Scientist: The target is the Co2+/Mg2+ efflux protein ApaG from Flavobacteriia: MTQITALTEGVLIRVSTQFRADVSQTTDSSYFFSYRIDIENQNQFTVQLLHRDWFIFDSLNPTIHVSGEGVVGQQPILESGELYQYTSGCELKSEMGSMHGFYTFKNMETGQLFKVDIPVFQLNFPGKLN

The starting design is a 72-residue minibinder: RNNIIMPDLPFHITEEDFSKFFKLVLAGAKGEISLDEVDREFTEIFRRNKVSEESARKFIENAKEQIRENAQ

Modelled complex:
Amino acid sequence: MTQITALTEGVLIRVSTQFRADVSQTTDSSYFFSYRIDIENQNQFTVQLLHRDWFIFDSLNPTIHVSGEGVVGQQPILESGELYQYTSGCELKSEMGSMHGFYTFKNMETGQLFKVDIPVFQLNFPGKLN
Amino acid sequence: RNNIIMPDLPFHITEEDFSKFFKLVLAGAKGEISLDEVDREFTEIFRRNKVSEESARKFIENAKEQIRENAQ
């Protein structure tokens, strides 16, 4: 399990990753990883998560860009100090890759939009450690 | 076929149900089960994990679109 943290504009992002051997089919080049995202608003003002952008690097495929509104079908509003958590995952067609991206947030006090970085994290198959 | 991108799920989804989501998306993308069966299974998983119908429907329609694109 790998954990990476970044703080941007008072919003803390924590990413925890896990290789999913229970659903992967490594003999068929299917390597599933899950990642949990923790988002904490450390500002004194309320923010709203509006949009997400992910960039997924798979060593045997072109980079994939995933873009959409909110997360988990929601655009959560986080008051000062509030934590929001969700889980997602992706399949790599190779033993290694990485992900990074950003969220677009709204400062609910001023109406201004700002981007919060999702730090780069690695997705590496552990099965060659014998 | 394209890489499978798992839709975002509430953190409180059980590990067993999370695994089932991955397996269902993969099976759908491979054409091993129909989109109607995928829809039904996802609906039941969301219901037992207390996800609102609105959020569940948005997730499911997006997942089916991804599966449809992989079948091309």

Where do they meet?

Colleague: The binder's N-terminal loop runs along the target strand from Q85 to E91, while its first helix lies against target R20, D22, V23 and F32. All structures and binding outcomes here are computed, not measured.

Scientist: The first candidate changes the binder's loop, L to P at position 9 and F to D at position 11. L9 makes a backbone hydrogen bond with target T87, and F11 rests on target R36 and Q85. What happens to binding?

Colleague: It is predicted to weaken. The binder cannot be placed reliably, so its new contacts are unknown. Proline lacks a backbone NH and may disrupt strand pairing, but either mutation could be responsible.

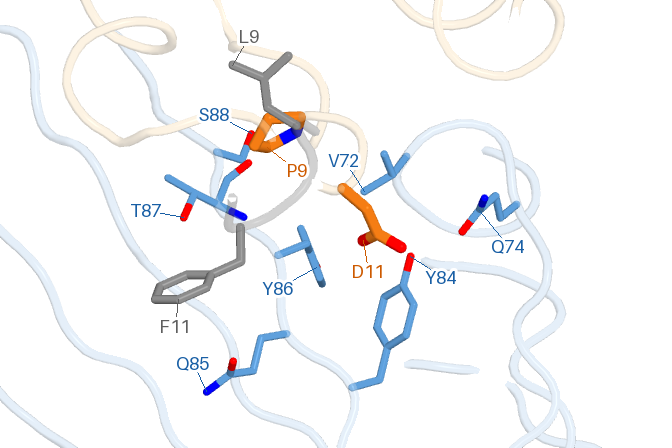
L to P at position 9 and F to D at position 11, overlaid on the earlier pose near target Q85 and T87, with old side chains gray, new ones orange and target residues blue. The close-ups each come from a single predicted structure, whose polar contacts are dashed; the discussion ignores those that don't recur across predictions.

Scientist: Binder N3 hydrogen-bonds to target D58 and the E91 backbone, and touches I64 and K93. Does N to G at position 3 enhance affinity?

Colleague: No, predicted affinity is diminished. Glycine only grazes target I64, E91 and K93, and losing those hydrogen bonds probably loosens the loop.

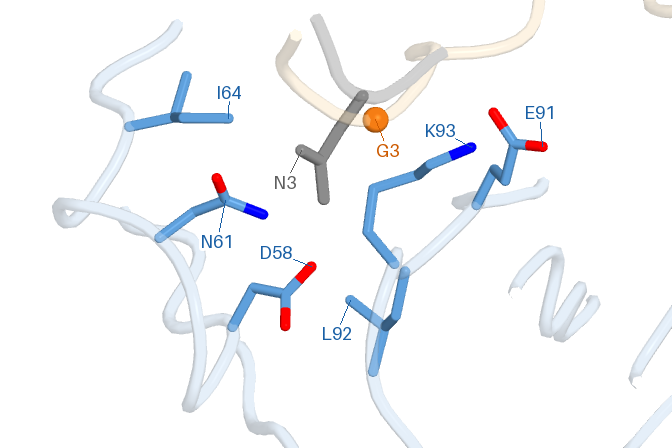
N to G at position 3, beside target D58, I64 and E91.

Scientist: Weaker or stronger: F to A at position 11, removing the ring that lies on target R36 and Q85?

Colleague: Stronger, by prediction, and this becomes the baseline. Alanine sits against target Q85 and Y86, so a small side chain may fit this strand more comfortably.

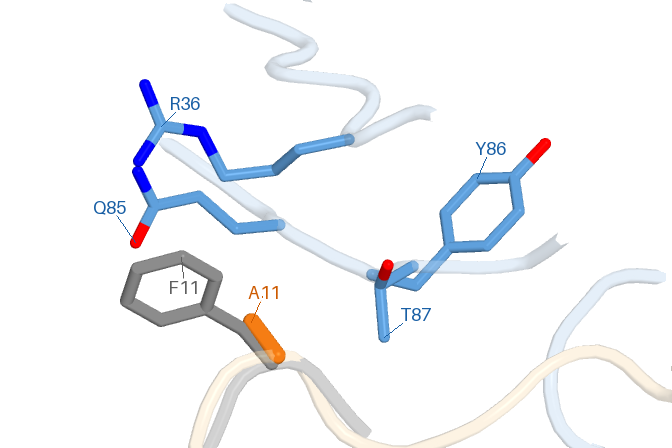
F to A at position 11, near target R36, Q85 and Y86.

Scientist: Take I to V at position 5 with M to R at position 6. Binder I5 now only brushes target I56 and V66, while the M6 backbone bonds to target S88 and G89. Might this bind more poorly?

Colleague: Yes, poorer binding is expected. Valine makes no lasting contact, arginine lies on target I56 and C90, and binder positions 4 and 6 lose their backbone bonds. The strand pairing appears disturbed.

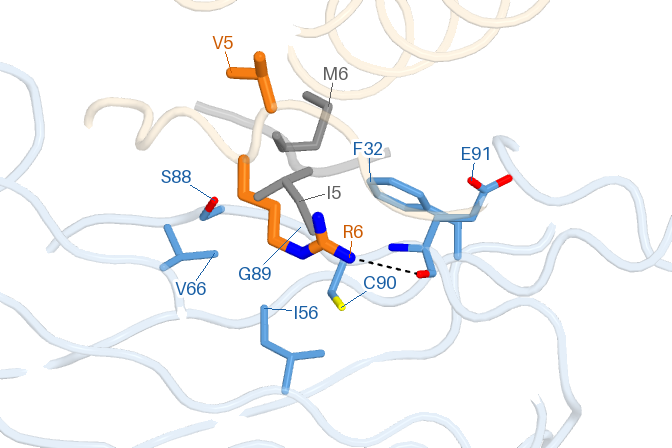
I to V at position 5 and M to R at position 6, among target I56, G89 and C90.

Scientist: In the first helix, K23 touches target V23 and K30 hydrogen-bonds to target Q25. What follows from K to I at position 23 with K to Y at position 30?

Colleague: Modelled binding becomes weaker. Isoleucine still meets target V23, but tyrosine finds no steady partner. Losing the hydrogen bond, or positive charge near an acidic target loop, may matter.

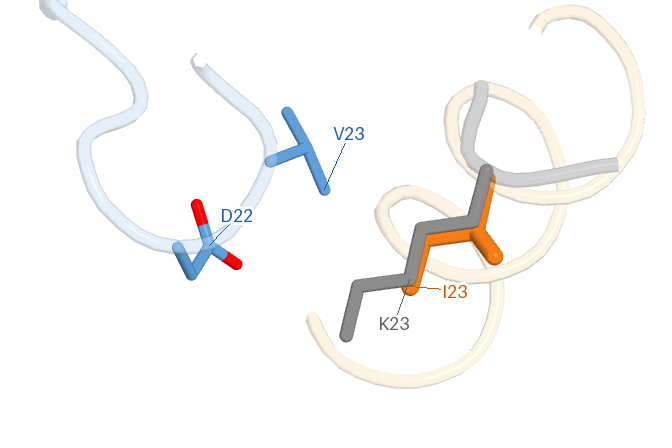
K to I at position 23, beside target D22 and V23.

Scientist: Binder F18 lies against target R20, S34, T87 and S88, and S55, in the third helix, skims target V72 and G73. Does F to L at position 18 with S to I at position 55 improve affinity?

Colleague: Yes, predicted affinity is enhanced, and both enter the baseline. Leucine touches the target only lightly, while isoleucine settles on target V72 and Q74. That added nonpolar contact is a plausible cause, though the effects are not separated.

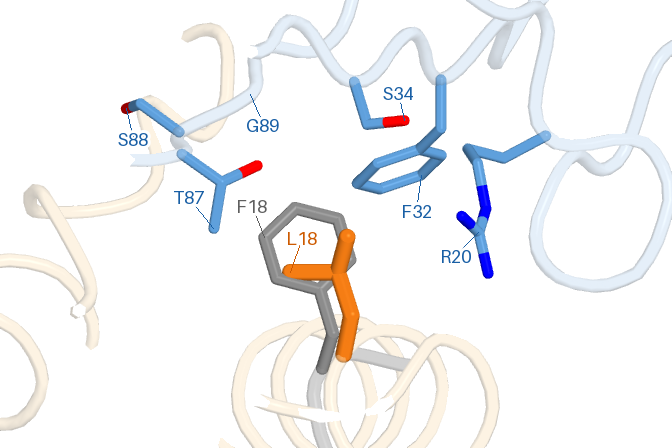
F to L at position 18, near target R20, S34 and T87.

Scientist: Is the binder weaker or stronger with L to T at position 18, where leucine grazes target R20, S34 and T87?

Colleague: Weaker, the prediction says. Threonine just reaches target R20 and T87. Being polar and beta-branched, it may suit this helical position less well.

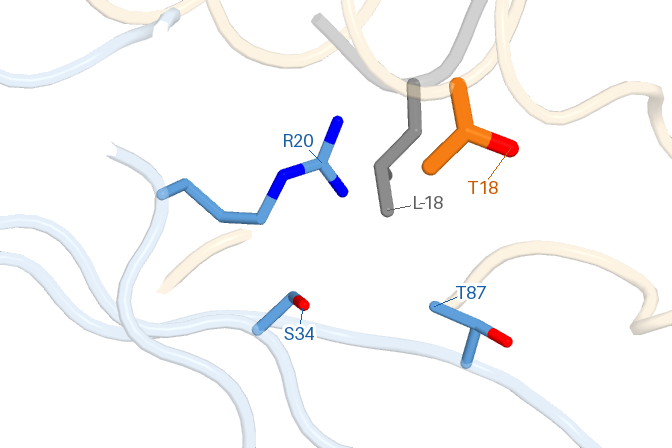
L to T at position 18, facing target R20, S34 and T87.

Scientist: Binder S19 hydrogen-bonds to target R20 and D22. Should we expect poorer binding from S to H at position 19?

Colleague: Yes, that is the prediction. Histidine keeps a bond to target D22 and touches V23, but the bond to R20 goes, as does one from the binder's E15 backbone. Serine probably fits this polar spot better.

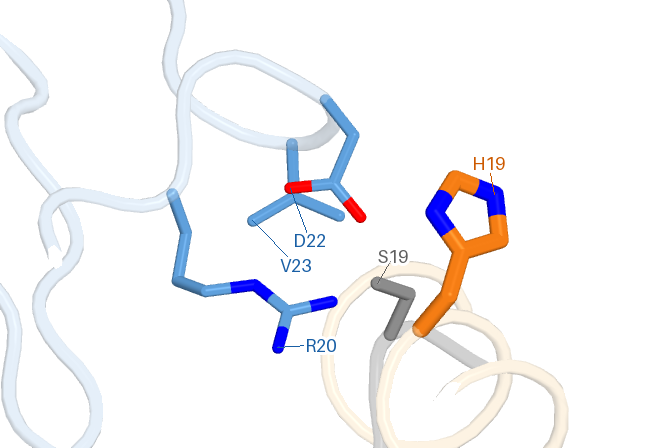
S to H at position 19, beside target R20, D22 and V23.

Scientist: Further along that helix, L26 rests on target F32. What does L to F at position 26 do?

Colleague: Computed binding becomes weaker. The ring reaches target V23, F32 and E91, but binder I4 loses target F32 and binder F22 loses target G89. It may gain contact at its neighbors' expense in this setting.

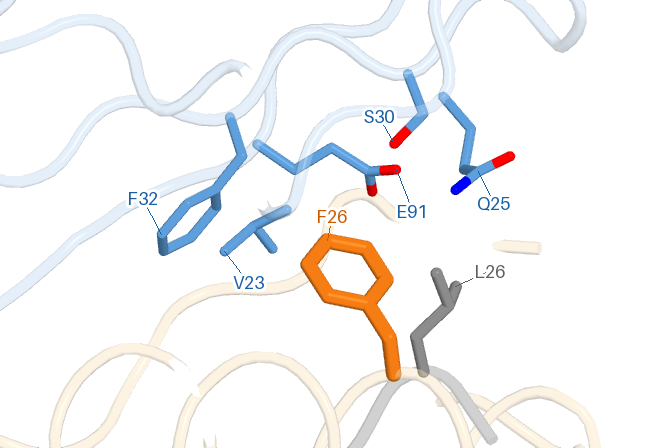
L to F at position 26, near target V23, F32 and E91.

Scientist: Binder A11 contacts target Q85 and Y86, and binder I55 contacts target V72 and Q74. Is affinity enhanced by A to G at position 11 with I to L at position 55?

Colleague: No, it is predicted to fall. Glycine hardly meets the strand, and leucine keeps only target Q74. Thinner packing at either site could explain it.

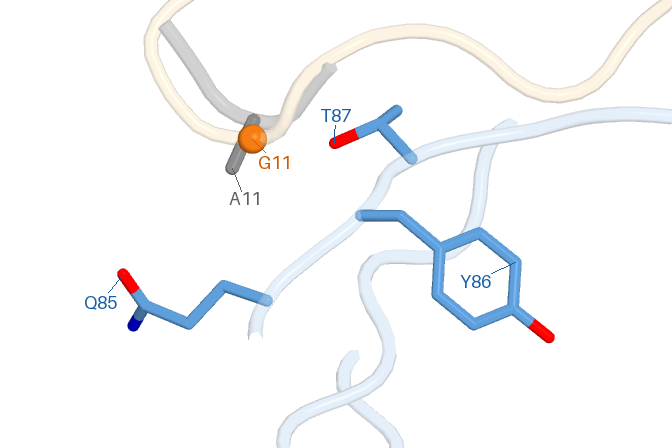
A to G at position 11, along target Q85, Y86 and T87.

Scientist: Now S to M at position 19 with F to W at position 22. The serine bonds to target R20 and D22, and the phenylalanine covers target V23, F32 and G89. Weaker or stronger?

Colleague: Far weaker, as modelled. Methionine touches target D22 without hydrogen bonding, while tryptophan leaves target G89 and extends to R20, S34 and T87. Lost polar bonds and extra bulk may both contribute.

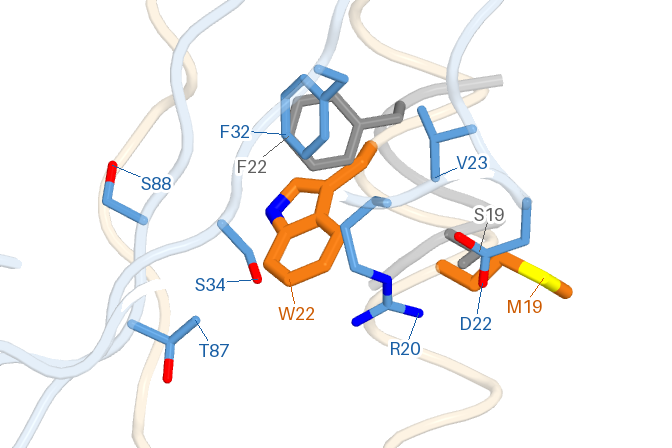
S to M at position 19 and F to W at position 22, near target R20, D22 and F32.

Scientist: Binder N3 bonds to target D58 and E91, while binder I4 pairs with the target's E91 backbone and touches its F32. Might N to P at position 3 with I to L at position 4 bind less well?

Colleague: Yes, poorer binding is expected. Leucine preserves isoleucine's contacts, whereas proline leans on target I64 and K93 without hydrogen bonds, making it the likelier cause.

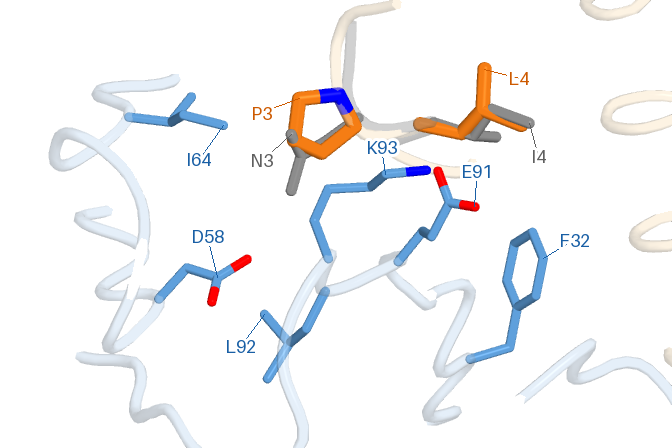
N to P at position 3 and I to L at position 4, near target F32, D58 and E91.

Scientist: Binder M6 lies on target G89, with backbone bonds to it and S88. What is the consequence of M to S at position 6?

Colleague: Predicted binding weakens. Serine keeps those contacts, so they don't explain it. The effect may be indirect, since binder I4 loses target F32 and binder R1 loses its bond to target K93.

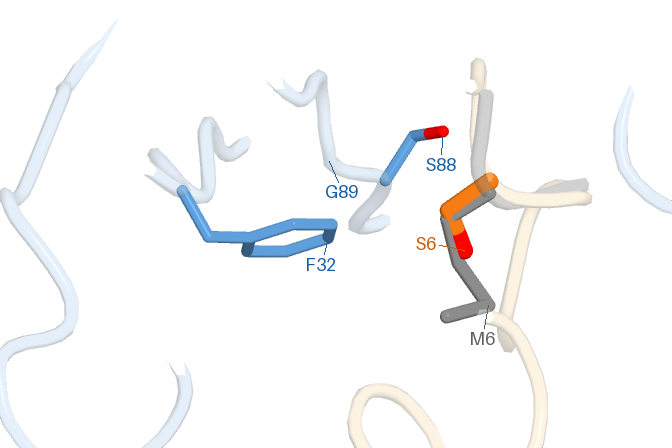
M to S at position 6, beside target F32, S88 and G89.

Scientist: Does F to W at position 22 with F to M at position 42 raise affinity? Binder F22 sits on target V23, F32 and G89, and F42, in the second helix, has no stable target contact.

Colleague: No, computed affinity drops. Tryptophan again spreads to target R20, S34 and T87, and methionine stays off the interface. The larger ring may shift the fit, or methionine may alter the binder's own packing.

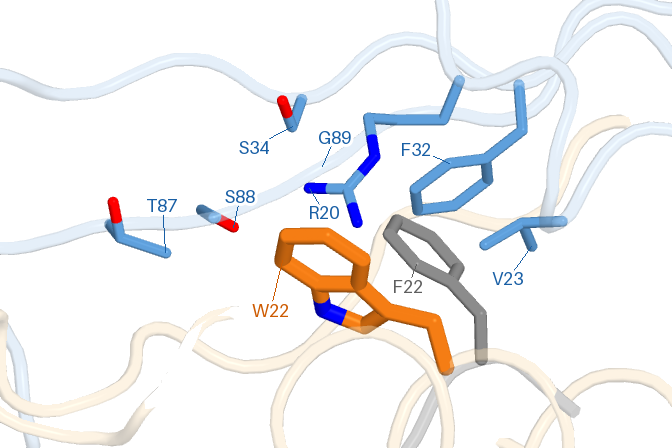
F to W at position 22, among target V23, F32 and S34.

Scientist: Weaker or stronger: N to H at position 3 with M to F at position 6? The asparagine bonds to target D58 and E91, the methionine backbone to target S88 and G89.

Colleague: Much weaker, by prediction. Histidine merely touches target I64. Phenylalanine lies across target F32, G89 and E91, but backbone pairing with G89 and E91 is lost, suggesting that the loop is pushed off its usual track.

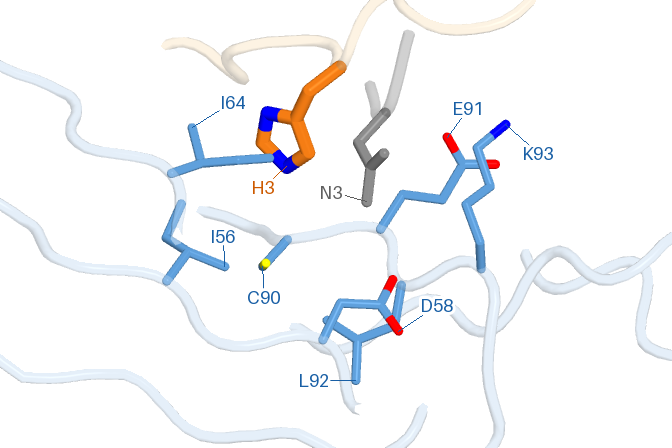
N to H at position 3, near target D58, I64 and E91.

Scientist: Binder R1 forms a salt bridge with target E91 and a backbone bond to K93. Might binding suffer from R to I at position 1 with N to I at position 3, the partner of target D58?

Colleague: Yes, far poorer binding is expected. Binder I1 has no steady contact, and I3 lies against target I56, D58 and I64. Hydrocarbon side chains probably cannot replace polar partners for these acidic residues.

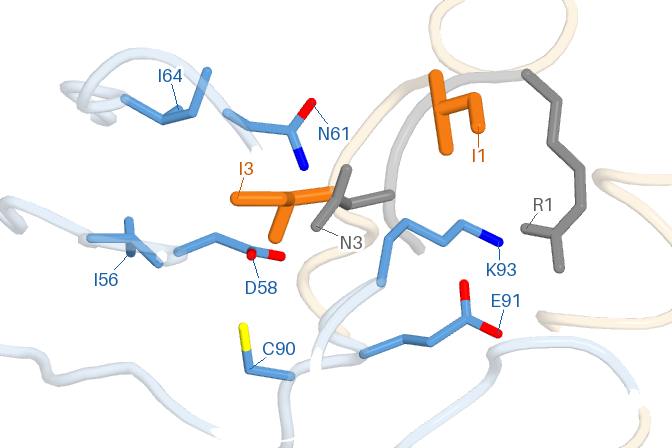
R to I at position 1 and N to I at position 3, near target D58, E91 and K93.

Scientist: What comes of L to F at position 26 with F to L at position 59? Binder L26 touches target F32, and F59, in the third helix, has no consistent contact in the baseline.

Colleague: Binding is predicted to strengthen, and this becomes the baseline. Binder F26 again meets target V23, F32 and E91, and L59 rests on target V72. Because F26 alone fared worse, L59 makes the difference in this pair, perhaps by fitting the valine more closely. Whether F26 helps alongside it is unknown.

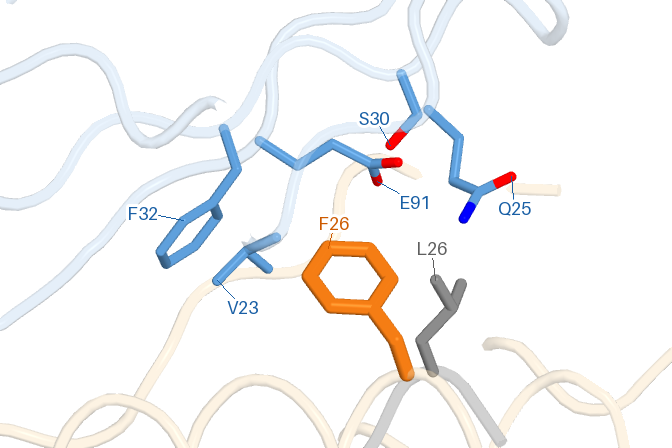
L to F at position 26, beside target V23, F32 and E91.

Scientist: Binder N3 still bonds to target D58 and E91, and M6 now touches target F32 as well as G89. Does N to I at position 3 with M to W at position 6 enhance affinity?

Colleague: No, predicted affinity is greatly diminished. Tryptophan keeps the backbone bonds and adds target C90, but isoleucine trades hydrogen bonds for packing, and binder R1 loses its salt bridge to target E91. Those polar losses are a likely cause, though tryptophan's bulk may contribute.

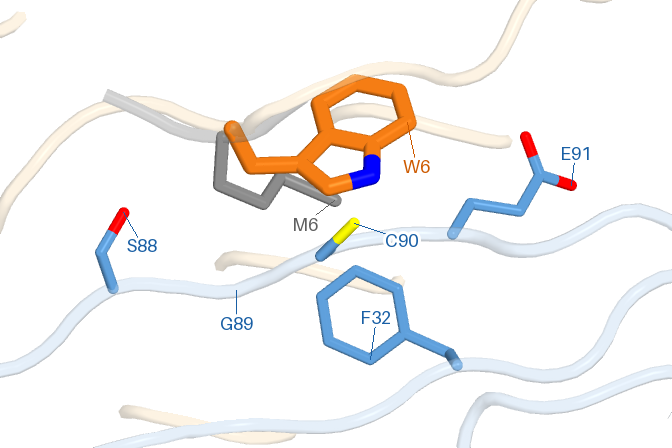
M to W at position 6, near target F32, G89 and C90.

Scientist: Which design comes out best overall?

Colleague: The one carrying A11, L18, F26, I55 and L59. It is predicted to bind far better than the start, with a confidently modelled interface: RNNIIMPDLPAHITEEDLSKFFKLVFAGAKGEISLDEVDREFTEIFRRNKVSEEIARKLIENAKEQIRENAQ

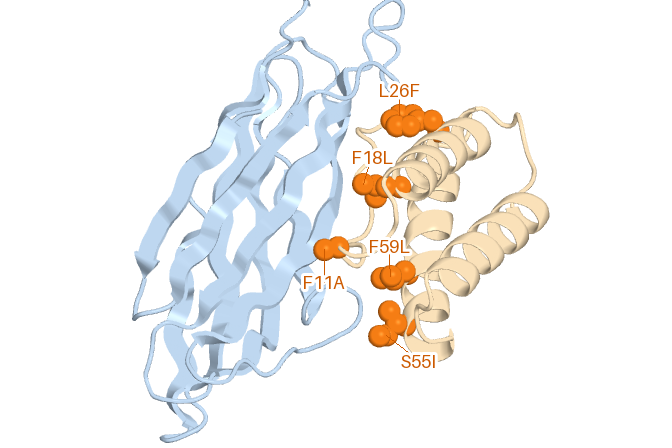
The final complex, with the target pale blue, the binder pale orange and side chains that differ from the start as orange spheres.

Scientist: So what does this target want from a binder?

Colleague: The predictions favor an extended loop whose backbone at positions 4, 6 and 9 pairs with target E91, G89 and T87. Polar side chains accompany it: R1 for target E91, N3 for target D58 and D8 for target R52. Methionine is preferred at position 6, and alanine over phenylalanine at 11.

In the first helix, they favor leucine at 18, a small hydrogen-bonding serine at 19 and phenylalanine at 22 over target V23 and F32. In the third, aliphatic I55 and L59 cover target Q74 and V72, and F26 is supported only together with L59.

They argue against removing the hydrogen bonds at positions 3 and 19, putting small polar residues at 6 or 18, and disturbing the backbone pairing. Tryptophan at 22 and bulky residues at 6 also look unfavorable, although each appears only alongside another mutation.